How does a binder grip a surface that mixes positive charges with small polar groups and exposed backbone? Each polar group it buries gives up water and needs a new partner. That is the problem at this site on arsenate reductase from Snodgrassella, where a nanobody binds mainly through its CDR3 loop.

Target sequence: MSIRIYGISQCNTVKKARQWLIEQHISAEFIDLKKIPPTITDLQHWLTQIPKETLINSKGTTWRKLSADEKLNALSSNEAAINLMMNQPSVIKRPILVNNQRVLVGFDAQQYTEFLA

Starting nanobody: QVQLQESGGGLVQAGGSLRLSCAASERTSSIFGMGWFRQGPGKEREFAAAIEWSSGSAYYADSVKGRFTISRDNDKNTVYLQMNSLKPDDTAVYYCAAIGPDYDPDLDDPNEYAYWGQGTQVTVSS

Computed backbone of the complex, before any changes:
């Protein structure tokens, strides 16, 4: 099994994604970001495919509460973005779907179908 | 299971005001927040406003900022959307929605919202 889905188990979008995978008879390992924060290596890998501006949940309350300077710093480099995501994993947009090194963020059934085809 | 019931929609002249209400069927202490989405004719459902229940902090889409105000009444398990300076482009079905327990949800993403009302029509004539 090479498919992993990262998220927070209480998150409604993550629940929808996991239920969709079950309905499609696709086995995937769930990794709870609250219990097992992503490693620097994970985040570096995801950032090779997903821009930091997309990987960070800029529509969430954690991001919205940051000052303008903190937002600018977090987006100034991948290293700064990783530091934010390591310190506050809830800022990572979820779910993250990983299949054979390919990475997809968010849940959309059409995108999941194409990604896993 | 939280059930949401919208009210207050209707027909209004451009420049006018309406106040939408959304009552929840049970206490919202286990709910992260509530918000309003709208869907105009032939358009996708879009975010309008949300309020975090514990803090009362309000968040708005750019298209309604300054014209709409979201508020809550904890004792009545109710959120309100005061809509001022209405434009024909505001014509839509307005849906109340709620986010269950969560950490840092994407307020603009309908997938984050576990509970939805049936919608109330708002029509703004020119």
């Amino acid at each position: 099994m090479s498919i992993r889905i990262y998220g927070i188990s209480q998150c409604n979008t993550v629940k929808k994604a996991r239920q969709w995978l079950i309905e499609q008879h696709i086995s995937a390992e769930f990794i709870d970001l609250k219990k097992i924060p992503p490693t620097i290596t994970d985040l570096q890998h995801w950032l090779t495919q997903i821009p930091k501006e997309t990987l960070i949940n800029s529509k969430g309350t954690t991001w919205r509460k940051l000052s303008a300077d903190e937002k600018l710093n977090a987006l100034s480099s991948n290293e700064a973005a990783i530091n934010l995501m390591m310190n506050q994993p809830s800022v990572i947009k979820r779910p993250i779907l990983v299949n054979n090194q390919r990475v997809l963020v968010g849940f959309d059934a059409q995108q999941y179908t194409e990604f896993l085809a | 299971q939280v059930q949401l019931q919208e009210s207050g929609g209707g027909l209004v002249q451009a420049g006018g005001s309406l106040r939408l209400s959304c009552a929840a069927s049970e206490r919202t202490s286990s709910i992260f927040g509530m918000g309003w989405f709208r869907q105009g004719p032939g358009k996708e459902r879009e975010f309008a406003a949300a309020i975090e229940w514990s803090s009362g902090s309000a968040y708005y889409a750019d298209s309604v900022k300054g014209r709409f105000t979201i508020s809550r009444d904890n004792d009545k398990n109710t959120v309100y959307l005061q809509m001022n300076s209405l434009k024909p482009d505001d014509t839509a079905v307005y849906y109340c929605a709620a986010i269950g327990p969560d950490y840092d949800p994407d307020l603009d993403d309908p997938n984050e919202y576990a509970y939805w009302g049936q919608g109330t029509q708002v029509t703004v004539s020119s």

The structures and binding effects here all come from calculation, not experiment. Numbering is sequential along each chain, not by an antibody scheme. Each mutant is built on the baseline, the best design so far, and compared with it.

## Mutant 1

Problem: Binder Pro101 in CDR3 grazes target Gln10. What does P101Y do?

Solution: Predicted binding is essentially unchanged, so the baseline stays. Tyr101 packs against target Gln10 and hydrogen-bonds to Lys34, but binder Asp102 loses its salt bridge to target Arg94. Gains and losses may cancel.

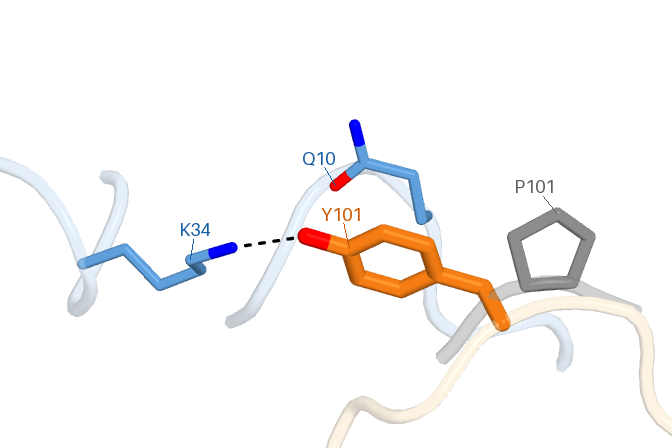
P101Y near target Gln10 and Lys34, with the old side chain gray, the new one orange and target residues blue. The close-ups each come from a single predicted structure, whose polar contacts are dashed; the text follows the consensus of the predictions, so the two can differ.

## Mutant 2

Problem: In CDR3, Pro105 lightly brushes target residues including Thr61, while Glu112 hydrogen-bonds to target Thr13 and pairs with Arg94. How do P105E and E112N fare?

Solution: They bring a large predicted loss, with no reliable bound structure. Losing proline's rigidity, the salt bridge or both could be responsible.

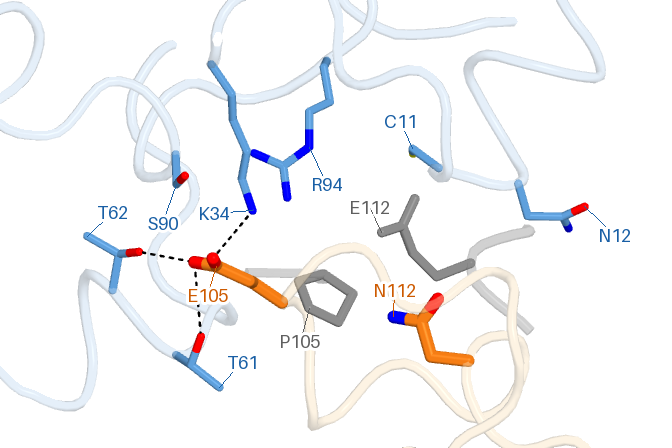
P105E and E112N, with target residues including Thr61, Thr62 and Arg94.

## Mutant 3

Problem: Ser57 in CDR2 has no steady contact, and Pro101 grazes target Gln10. What follows from S57D with P101E?

Solution: Predicted binding stays about level, and neither change is kept. Asp57 forms a salt bridge with target Lys65, while Glu101 finds no lasting partner. The loss of binder Asp102's bridge to target Arg94 may offset the new pairing.

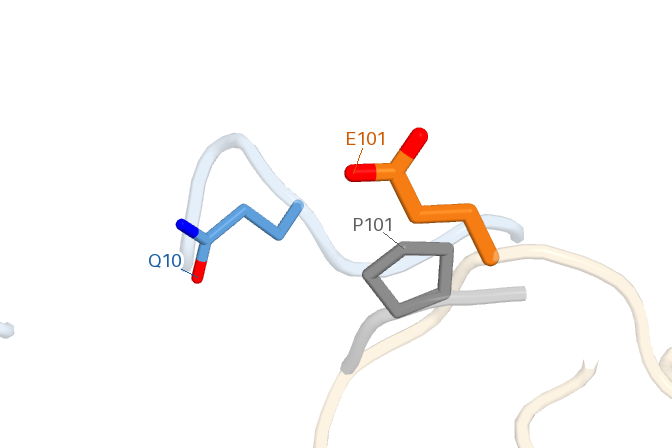
P101E beside target Gln10.

## Mutant 4

Problem: Asn111 in CDR3 lies against target Thr13 and Lys16, hydrogen-bonding to Lys16 and, through its backbone, to Asn12 and Thr13. What is the effect of N111M?

Solution: The change is predicted to stabilize the complex and enters the baseline. Met111 gives up the hydrogen bonds to target Thr13 and Lys16, but still packs against both and also reaches Phe107. Its flexible, nonpolar side chain probably suits the aromatic ring and lysine's hydrocarbon stem.

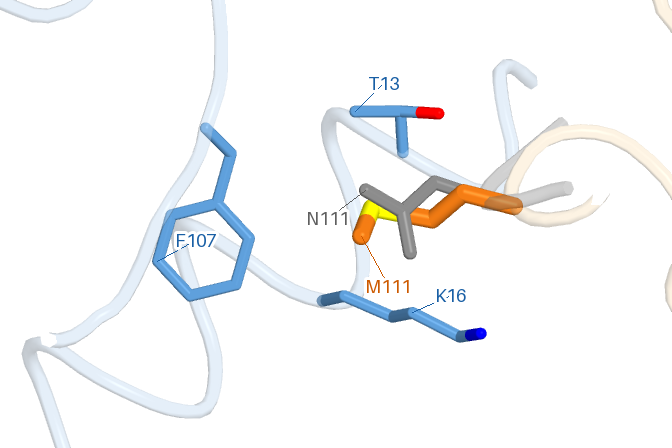
N111M among target Thr13, Lys16 and Phe107.

## Mutant 5

Problem: In CDR2, Glu52 pairs with target Lys65, and Tyr59 rests on target Thr61 and Arg64. What happens with E52P and Y59W?

Solution: Predicted binding is sharply reduced, and the model cannot place the binder with confidence. Proline removes a salt bridge and may distort CDR2, though the pair does not isolate either change.

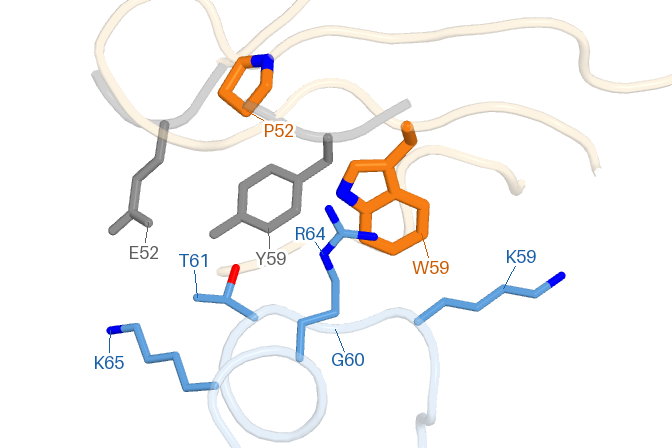
E52P and Y59W, with target Thr61, Arg64 and Lys65.

## Mutant 6

Problem: Asp109 in CDR3 makes only glancing contact with target Thr13. How does D109Y compare?

Solution: It is predicted to diminish binding and is dropped. Tyr109 makes no steady contact, while binder Asp102 loses target Cys11 and Arg94, and binder Asp104 loses a hydrogen bond to target Ser90. The effect may be indirect, through loop shape.

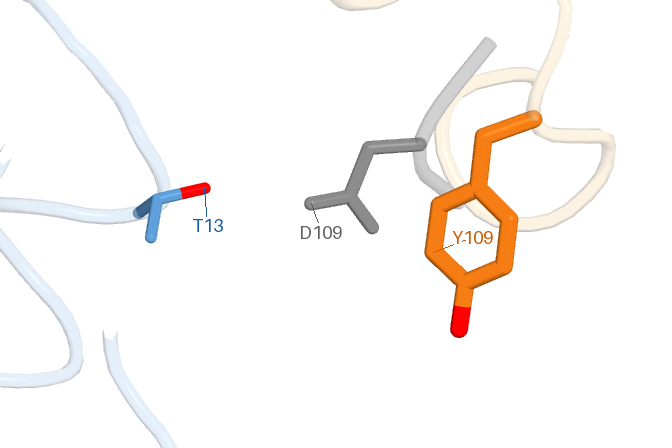
D109Y beside target Thr13.

## Mutant 7

Problem: In CDR3, Asp108 forms salt bridges with target Lys59 and Arg64, and Tyr113 skims target Asn12. What do D108E and Y113S do?

Solution: They are predicted to destabilize the complex severely, leaving no dependable binding geometry. Glutamate preserves the charge, whereas serine removes a ring that may brace the loop, but the cause remains uncertain.

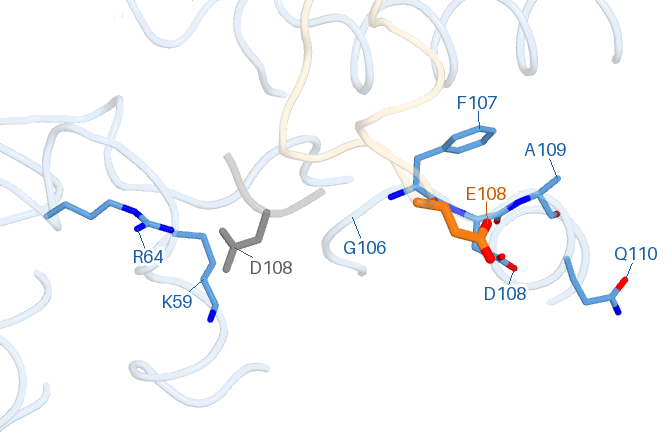
D108E overlaid on the baseline's pose, with target residues including Lys59 and Arg64.

## Mutant 8

Problem: In CDR3, Asp102 touches target Cys11 and pairs with Arg94. Tyr103 packs against target Ile8 and Lys34, its backbone bonded to Arg94. What comes of D102K with Y103W?

Solution: The predicted loss is large, and no trustworthy complex emerges. Lysine may be repelled by target Arg94, and tryptophan may crowd its surroundings.

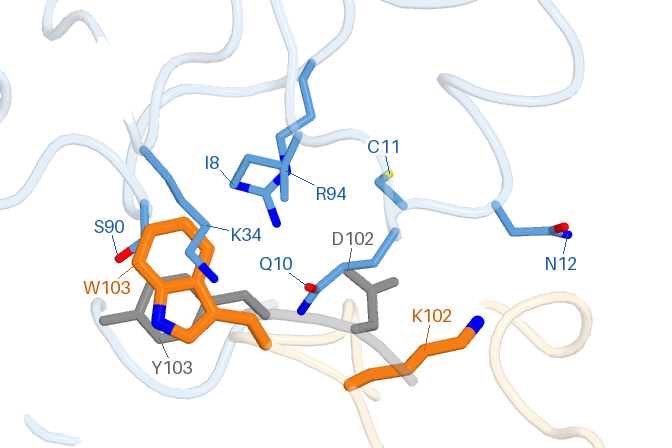
D102K and Y103W, with target Ile8, Cys11, Lys34 and Arg94.

## Mutant 9

Problem: In CDR3, Asp106 leans on target Lys59, and Tyr113 skims target Asn12. How do D106G and Y113R fare?

Solution: Predicted binding falls steeply, with the binder's placement unresolved. Glycine may loosen the loop, and arginine adds positive charge near a basic surface. Both mutants lacking Tyr113 fare badly, hinting at a structural role without proving one.

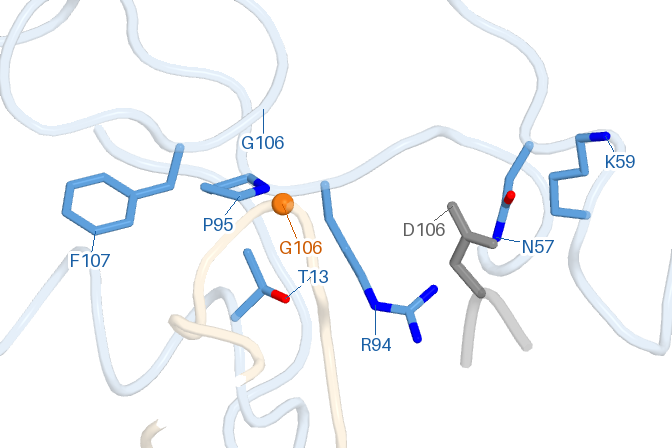
D106G overlaid on the baseline's pose, with target residues including Asn57, Lys59 and Arg94.

## Mutant 10

Problem: In CDR3, Asp104 hydrogen-bonds to target Thr61, Thr62, Ser90 and Arg94. Leu107 bonds backbone to backbone with target Lys59 and packs against Arg64. What do D104E and L107I do?

Solution: Although conservative, the pair is predicted to diminish binding greatly and yields no credible bound structure. Glutamate's extra carbon may push its carboxylate out of a precise hydrogen-bond network, and isoleucine's branching could strain the backbone.

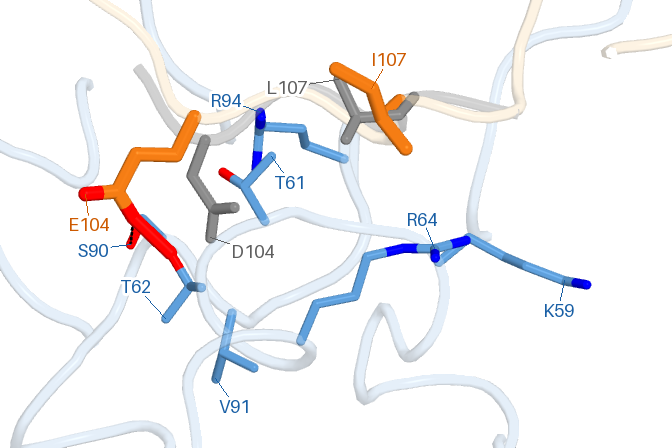
D104E and L107I, with target Lys59, Thr61, Thr62, Ser90 and Arg94.

## Mutant 11

Problem: Binder Pro105 lightly brushes target Asn57, Lys59, Gly60, Thr61 and Arg94. What does P105G do alone?

Solution: It is predicted to destabilize the complex strongly, and no clear binding mode remains. Such faint contacts hardly explain this. Proline's ring probably holds the turn that positions binder Asp104.

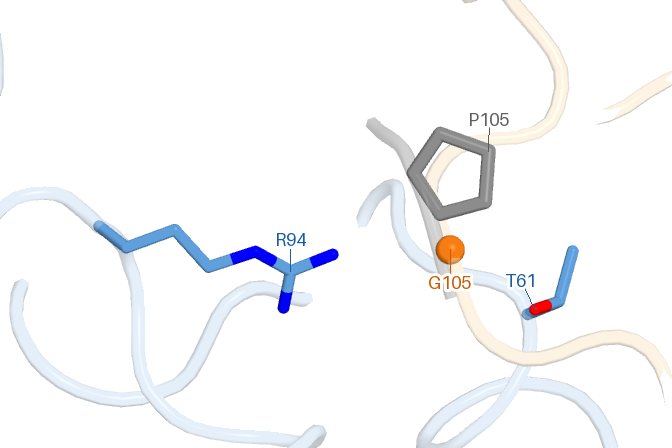
P105G near target Thr61 and Arg94.

## Mutant 12

Problem: With the same light contacts at binder Pro105, what is the effect of P105W?

Solution: This too is a large predicted loss, without a reliable placement. Charged, tiny and bulky replacements all fare badly, suggesting that proline's backbone constraint matters most here.

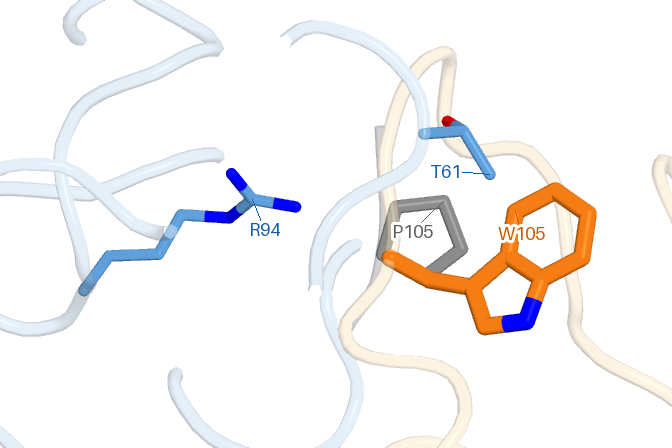
P105W near target Thr61 and Arg94.

## Mutant 13

Problem: In CDR3, Leu107 bonds to the backbone of target Lys59 and packs against Arg64, while Ala114 grazes target Asn12. What follows from L107W with A114P?

Solution: Predicted binding is improved, and both changes join the baseline. Trp107 keeps the backbone bond, covers target Gly60 and hydrogen-bonds to Thr61; Pro114 packs against target Asn12. Binder Phe32 and Tyr59 leave target Thr61, and the Asp102 salt bridge disappears. Glycine likely leaves room for a flat ring, and proline may stiffen the loop, but their contributions cannot be separated.

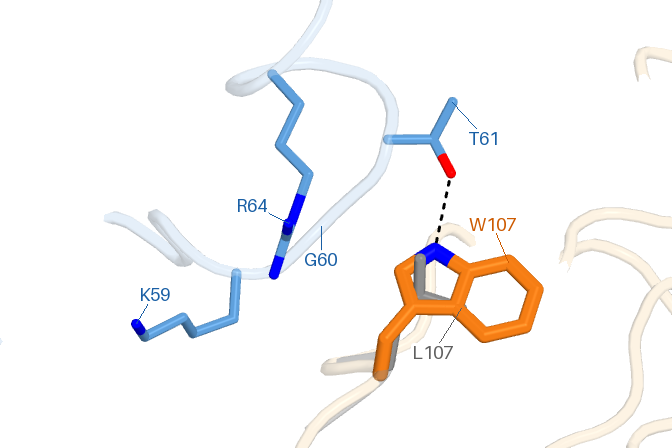
L107W with target Lys59, Gly60, Thr61 and Arg64.

## Mutant 14

Problem: Binder Tyr59 now rests on target Arg64, and binder Asp108 pairs with target Lys59 and Arg64. What happens with Y59W and D108E?

Solution: Together they are predicted to boost binding, and both are carried forward. Trp59 packs against target Arg64, while Glu108 retains only the Lys59 bridge. The backbones of binder Ala58 and Pro105 gain hydrogen bonds to target Arg64 and Asn57, respectively. The broader ring may suit arginine's flat, charged group. Each change appeared earlier in an unfavorable pair, so those predicted losses probably reflect their partners or the older baseline.

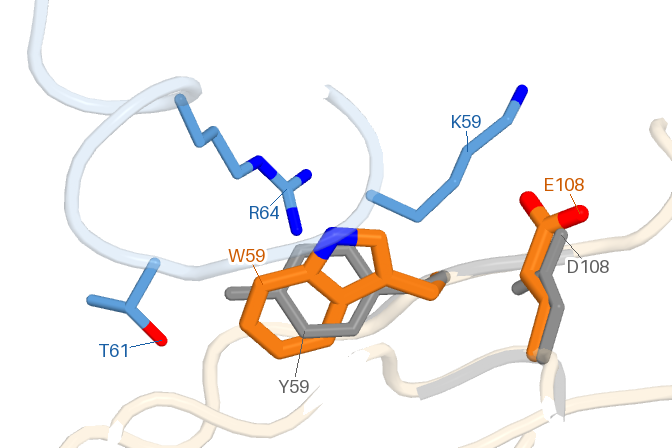
Y59W and D108E with target Lys59, Thr61 and Arg64.

## Mutant 15

Problem: Binder Met111 packs against target Thr13, Lys16 and Phe107, and binder Pro114 against target Asn12. How do M111N and P114S fare?

Solution: Predicted binding is greatly reduced, so the baseline stands. Asn111 hydrogen-bonds to target Lys16 and the Phe107 backbone but loses the packing, and Ser114 only grazes target Asn12. The new polar bonds apparently cannot replace that nonpolar contact, consistent with N111M.

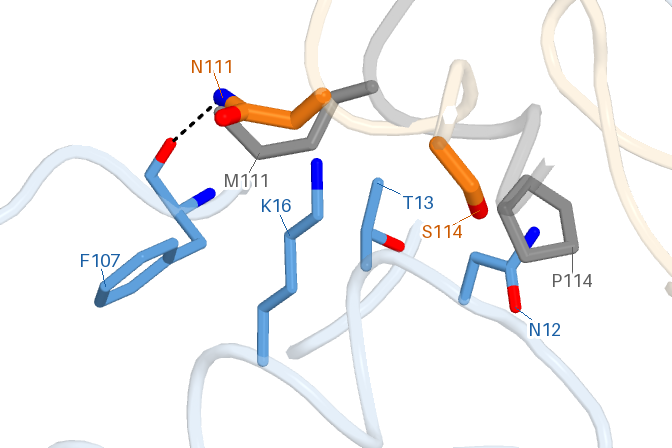
M111N and P114S with target Asn12, Thr13, Lys16 and Phe107.

## What the target wants

The best design is mutant 14, carrying Y59W, L107W, D108E, N111M and A114P. Its predicted binding is far better than the starting nanobody's, with a confidently modelled interface.

Final nanobody: QVQLQESGGGLVQAGGSLRLSCAASERTSSIFGMGWFRQGPGKEREFAAAIEWSSGSAWYADSVKGRFTISRDNDKNTVYLQMNSLKPDDTAVYYCAAIGPDYDPDWEDPMEYPYWGQGTQVTVSS

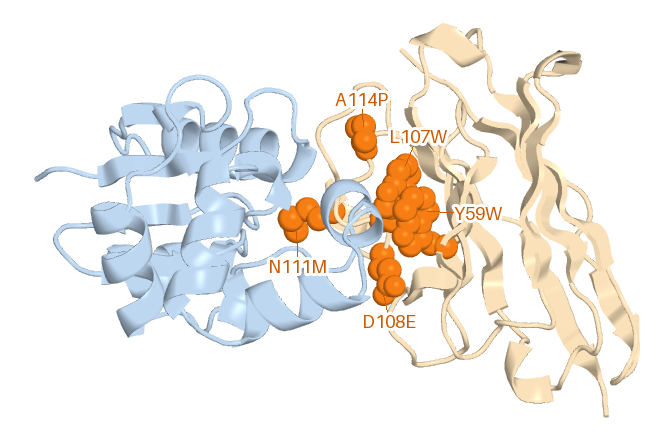
The final complex, with the target pale blue, the binder pale orange and side chains that differ from the start as orange spheres.

The predictions favor a firmly shaped CDR3. Binder Asp104 offers a short carboxylate to target Thr61, Thr62 and Ser90, with Pro105 beside it and the backbones of Tyr103 and Asp104 bonded to target Arg94. An acid at binder position 108 meets target Lys59, and binder Glu112 hydrogen-bonds to target Thr13.

Around this polar core, they favor packing: binder Met111 against target Thr13, Lys16 and Phe107, binder Trp107 over target Gly60, binder Trp59 on target Arg64, and binder Pro114 on target Asn12. Of these, only methionine is supported by a single change.

They disfavor replacing binder Pro105 or putting tyrosine at 109. On evidence from pairs alone, they also caution against lengthening Asp104, removing Tyr113, placing proline at 52 or adding positive charge to CDR3. Extra salt bridges are no guarantee of a predicted gain, since the best design has fewer than the start.